The target is a bacterial DUF2442 domain-containing protein, possibly one domain of a longer chain. Its binding site is largely helical, with exposed hydrophobic side chains among charged ones, and extends onto neighbouring strands.

Target sequence: MPISAIARDPTAVEVTVTDDRLVVVLADGREIAAPLVWFPRLIEASAEARGNWRLIGRGQGIHWPDIDEDVSVASLLKAS

The starting binder is a nanobody of 121 residues: QVQLQESGGGLVQAGGSLRLSCAASGRISSDYVFGWFRQAPGTEREFVAAIILRTGTTYYADSVKGRFTISIDKAKNTVYLQMNSLKPEDTAVYYCAAKDAYDSDLDDIYWGQGTQVTVSS

The predicted pose of the binder on its target:
Amino acid sequence: MPISAIARDPTAVEVTVTDDRLVVVLADGREIAAPLVWFPRLIEASAEARGNWRLIGRGQGIHWPDIDEDVSVASLLKAS
Amino acid sequence: QVQLQESGGGLVQAGGSLRLSCAASGRISSDYVFGWFRQAPGTEREFVAAIILRTGTTYYADSVKGRFTISIDKAKNTVYLQMNSLKPEDTAVYYCAAKDAYDSDLDDIYWGQGTQVTVSS
């Protein structure tokens, strides 16, 4: 089965935590989201902590240092 | 690694009750969140209820609050969804799902096969 060698490695460029979803915009233009219930540390976090995220792995992952939470883009794609 | 099997679905008249079961097998840690989701034809899968195993804390979609109750029997590794005061709009395939919410290294949401709930008027 041929799999394109250039099939993307989608990377996060923007992250938003809403009241009920974690929303991530990817460099290839997609917007993906997951129910926030999968991330109890994010549910319980303050608005400041939720907004204090940084990209890791060149955008393959997202880290929230205030709550020690990591989320991979791959896991969000599987969840969405 | 984790396998989930739903049961308890069926046909019920509006106003009636059903209890869904989700039997989990495999490695389950105290960090797991279990949830129920549902999907009607032509719609996106929507969140229904969730329970955090470690704390017992529960969450509900607004559309089911006061009517549905999620619970867990840890000895049987089984999560339940008690559905009361059922309405035709509750008709859907109900899916059990589980995730280790405090281990974010992998994309490890596990899904059951689904059980049909049909509420007739």

Every verdict on binding here, like every structure, comes from prediction rather than measurement. Residues are numbered sequentially along each chain, not by an antibody scheme. Each trial alters the working design, the best one so far.

Trial 1 combines G35→R in CDR1 with Y102→Q in CDR3. G35 has no lasting contact, while Y102 lies against target P40 and R41. In the prediction, the change seems to hurt badly. The variant cannot be placed reliably on the target, so contacts offer no explanation, though arginine may not fit where glycine sits.

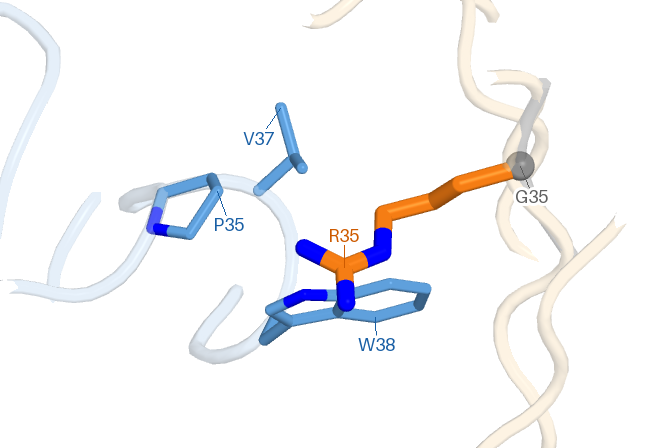
G35→R, overlaid on the earlier pose near target P35, V37 and W38, with the old residue gray, the new one orange and the target blue. In every panel, a dashed line is a polar contact in that particular model; the text goes by what most predictions agree on, which may be fewer bonds.

Trial 2 makes I52→E in CDR2 and K99→W in CDR3, where the old residues touch target P40 and W38 respectively. Relative to the working design, the pair makes the predicted interaction much weaker. Again no reliable pose emerges. A charge beside the proline or a bulky ring crowding the tryptophan could be responsible.

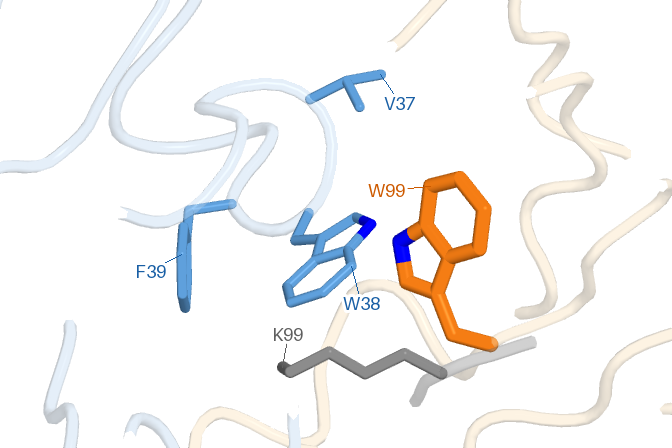
K99→W with target V37, W38 and F39.

Trial 3 tries I52→L and Y102→F. Both old residues touch target P40, and Y102 also meets target R41. Judged against the working design, the variant's modelled hold is neither firmer nor looser. L52 still reaches P40, while F102 keeps only R41, suggesting that the tyrosine hydroxyl is dispensable here. The starting design stays.

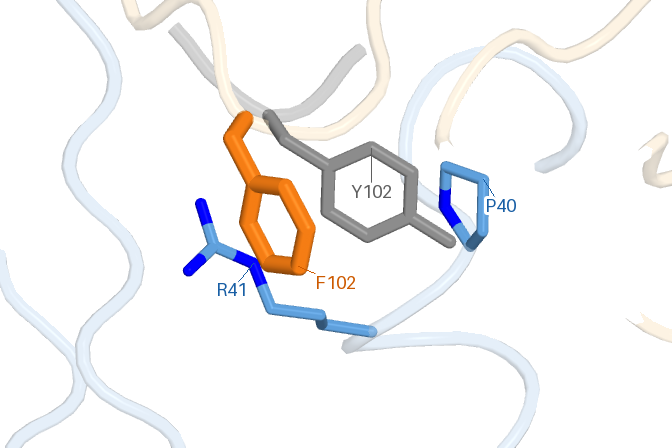
Y102→F with target P40 and R41.

Trial 4 makes V33→L in CDR1, where valine rests on target W38 and P40. The change seems to help predicted binding greatly, and it enters the working design. L33 covers target V37 and W38. Binder Y59 gains a hydrogen bond to target E44, and the Y102 backbone gains one to target R41, although binder A50 and A101 lose their packing. The longer side chain probably fills the hydrophobic patch better and slightly reseats the nanobody.

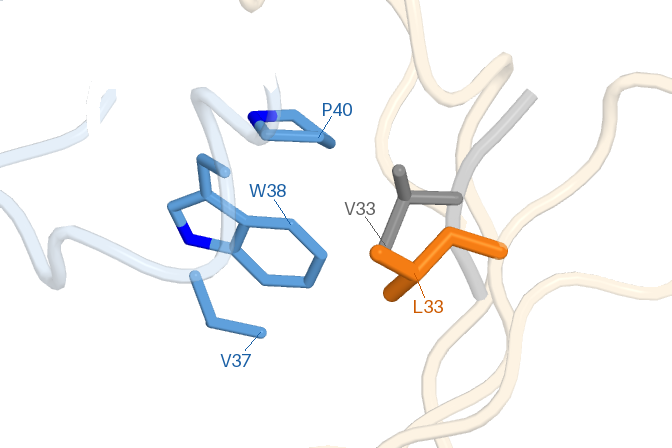
V33→L with target V37, W38 and P40.

Trial 5 makes Y59→L in CDR2, replacing a tyrosine that touches target I43 and hydrogen-bonds to target E44. Relative to the working design, this makes the computed interaction far weaker. L59 meets target L36, V37 and I43, but the E44 bond disappears, as do those from binder K99 to the target W38 backbone and from binder Y102 to target R41. Extra hydrophobic contact apparently cannot replace the ring and the polar network that accompanies it.

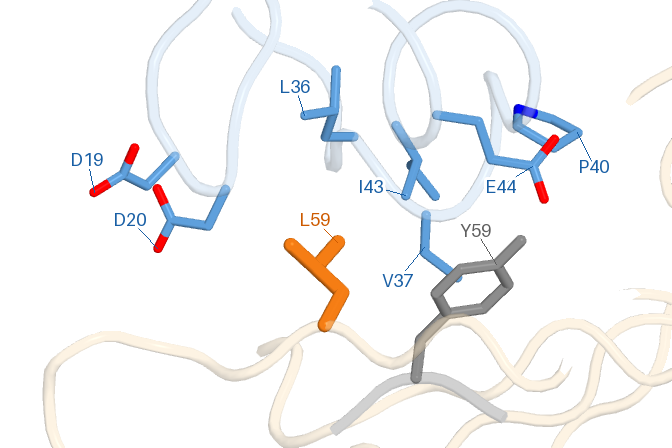
Y59→L with target L36, V37, I43 and E44.

Trial 6 makes L106→P in CDR3. The leucine nestles against target W38, F39 and A79, and its backbone hydrogen-bonds to target S75. The variant's predicted hold is much looser than the working design's. P106 merely touches S75, and binder Y102 and S104 lose hydrogen bonds to target R41 and D70. Proline, shorter and lacking an amide hydrogen, probably both vacates the patch and distorts the loop.

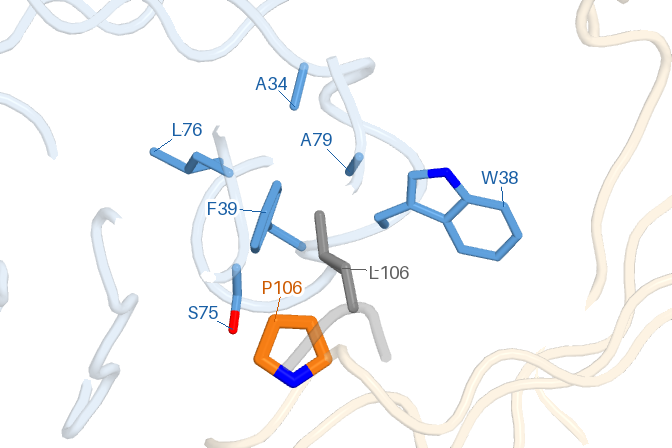
L106→P with target W38, F39, S75 and A79.

Trial 7 pairs A101→F with Y102→R in CDR3. A101 grazes target W38 and P40, while Y102 covers target P40 and R41. The change seems to hurt modelled binding severely. F101 reaches P40, but R102 only brushes R41, and binder K99 loses its hydrogen bond. Repulsion between the arginines is plausible, although the added phenylalanine may share the blame.

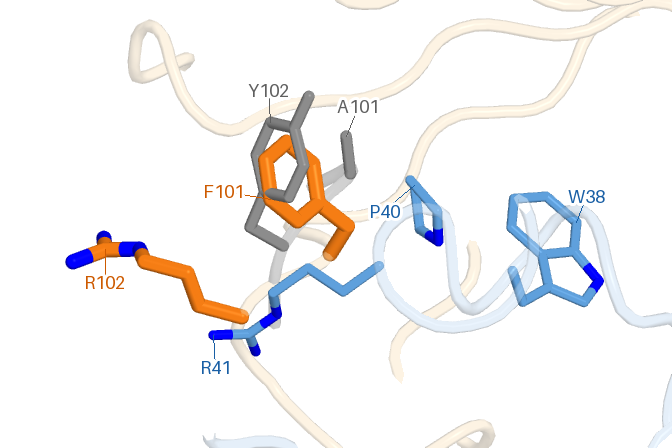
A101→F and Y102→R with target W38, P40 and R41.

Trial 8 pairs Y102→R with T55→S, at a CDR2 position without steady contact. Compared with the working design, the expected interaction is far weaker. Neither new residue engages the target, and the binder's K99 bond is again lost. The substitution shared with trial 7 is the likelier cause, though it is not tested alone.

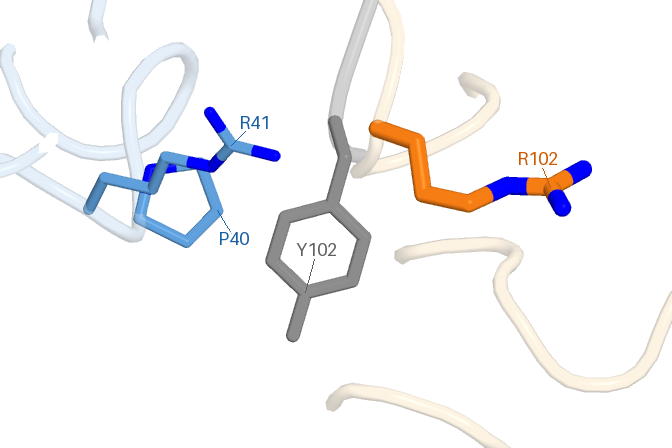
Y102→R with target P40 and R41.

Trial 9 makes S104→R and L106→I in CDR3. S104 hydrogen-bonds to the target D70 backbone, and L106 occupies its patch beside target W38. Judged against the working design, the computed hold is much looser. R104 forms salt bridges with target D68 and D70, while I106 touches target F39, S75 and A79 but loses W38 and the S75 hydrogen bond. Isoleucine's branching near the backbone may cost more than the salt bridges return, or the arginine may itself displace the loop.

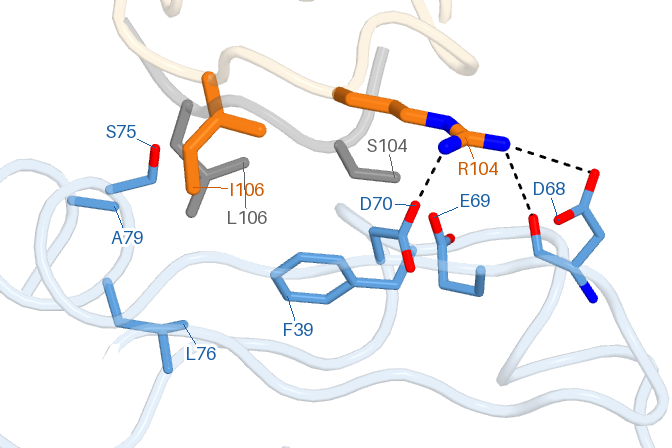
S104→R and L106→I with target F39, D68, D70, S75 and A79.

Trial 10 makes D100→L and D105→N in CDR3. D100 has no steady partner, and D105 grazes target S75. In the prediction, the change seems to help, and both substitutions join the working design. Contacts are essentially unchanged and do not explain the gain. Removing two negative charges may suit a loop that passes near target E69 and D70, but neither substitution can be credited separately.

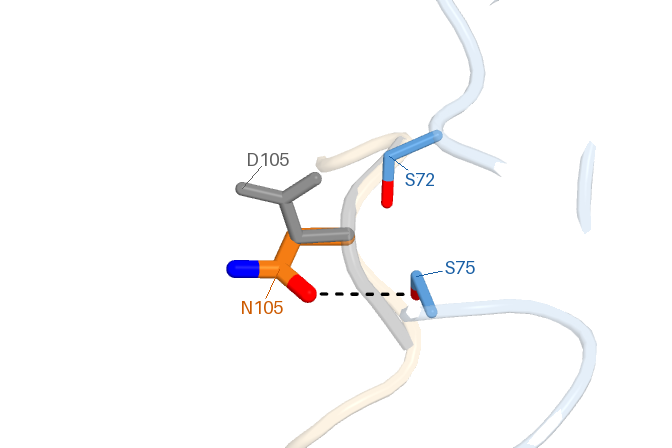
D105→N with target S72 and S75.

Trial 11 combines Y59→R and Y102→M. The first tyrosine engages target I43 and E44, the second target P40 and R41. Relative to the working design, the pair makes the predicted interaction much weaker. R59 keeps I43 and bonds to the target D19 backbone, but sits near the like charge of target R50. M102 retains only P40. Charge repulsion and the loss of either ring could all contribute.

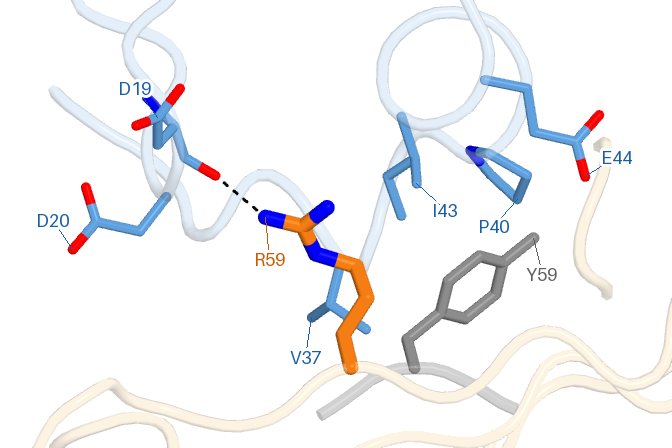
Y59→R with target D19, I43 and E44.

Trial 12 makes L106→R and I109→V, at two CDR3 positions that both touch target W38. Set against the working design, the variant's modelled hold is far looser. V109 still meets W38, whereas R106 finds no stable contact. The likelier problem is a charged side chain at a position facing hydrophobic surface.

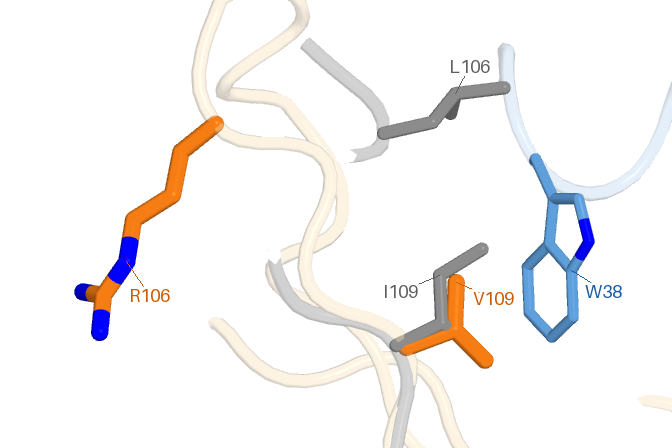
L106→R and I109→V with target W38, the earlier binder overlaid on the new pose.

Trial 13 makes D107→E in CDR3, where aspartate skims target S75 and K78. The change seems to do nothing for predicted binding and is not kept. E107 forms a salt bridge with K78, while binder L33 loses target V37. A salt bridge at the rim may earn little because water competes for both charges.

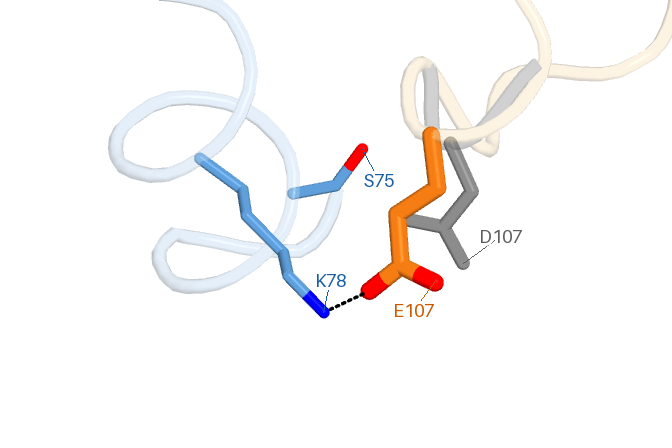
D107→E with target S75 and K78.

Trial 14 combines I52→L with D108→N in CDR3. I52 rests on target P40, and D108 has no lasting contact. The pair makes the computed interaction neither stronger nor weaker, so the working design stands. Neither new residue holds the target. Binder Y59 trades its bond to target E44 for contact with target V37, and binder D107 meets target K78. That hydrogen bond alone therefore seems insufficient to explain the value of Y59.

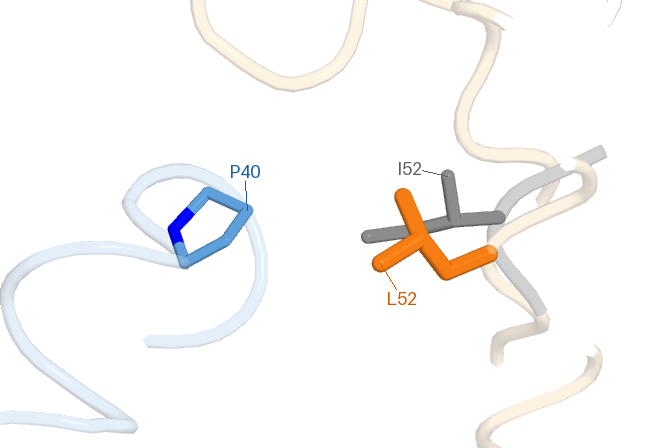
I52→L with target P40.

Trial 15 takes D108→N alone, again replacing an aspartate without a target partner. Judged against the working design, the predicted hold is about as firm, and the substitution is left out. N108 also makes no steady contact, and binder L33 loses target V37. Removing negative charge from CDR3 is apparently not useful everywhere.

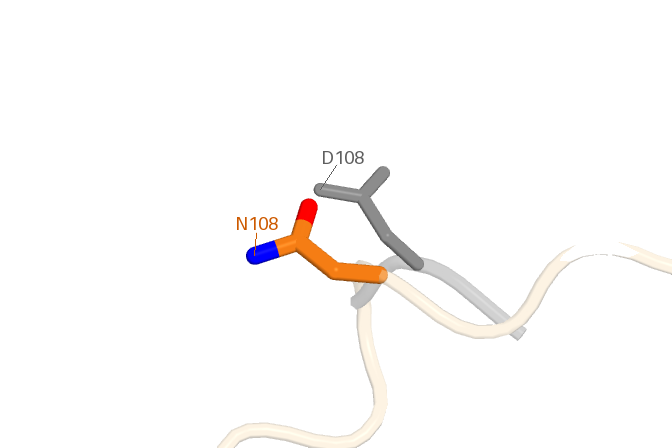
D108→N, with no target residue near enough to draw.

Trial 16 repeats L106→P, now alongside binder L100 and N105. L106 still touches target W38, F39 and A79 and bonds to target S75. The change seems to hurt modelled binding. P106 keeps only F39, which again suggests that leucine's reach and backbone geometry matter.

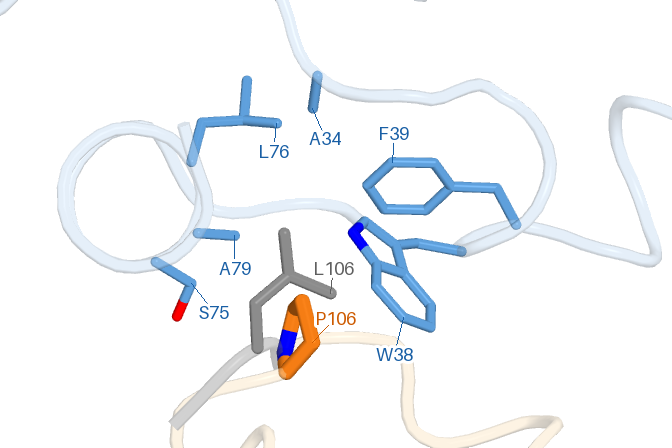
L106→P with target W38, F39, S75 and A79.

The best design carries V33→L, D100→L and D105→N. It is predicted to bind far better than the start, with moderate confidence in the modelled interface.

Final sequence: QVQLQESGGGLVQAGGSLRLSCAASGRISSDYLFGWFRQAPGTEREFVAAIILRTGTTYYADSVKGRFTISIDKAKNTVYLQMNSLKPEDTAVYYCAAKLAYDSNLDDIYWGQGTQVTVSS

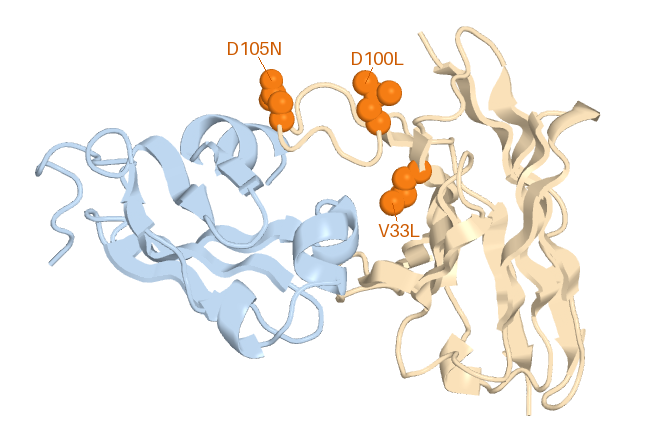
The final complex, with the target pale blue, the binder pale orange and the substituted side chains as orange spheres.

The predictions favor a binder that surrounds target W38 and its neighbours with hydrophobic side chains: leucines at 33 and 106, supported by I109 and framework F37, F47 and W111. They favor aromatic rings at binder 59 and 102, facing target I43 and R41, and a less acidic pair at 100 and 105. Binder K99 and S104 add hydrogen bonds to the target backbone. The predictions argue against proline at 106 and leucine at 59 and, less certainly because the substitutions come in pairs, against arginine at 35, 59, 102 or 106. New salt bridges at the rim bring no evident gain, so the fit around target W38 comes first.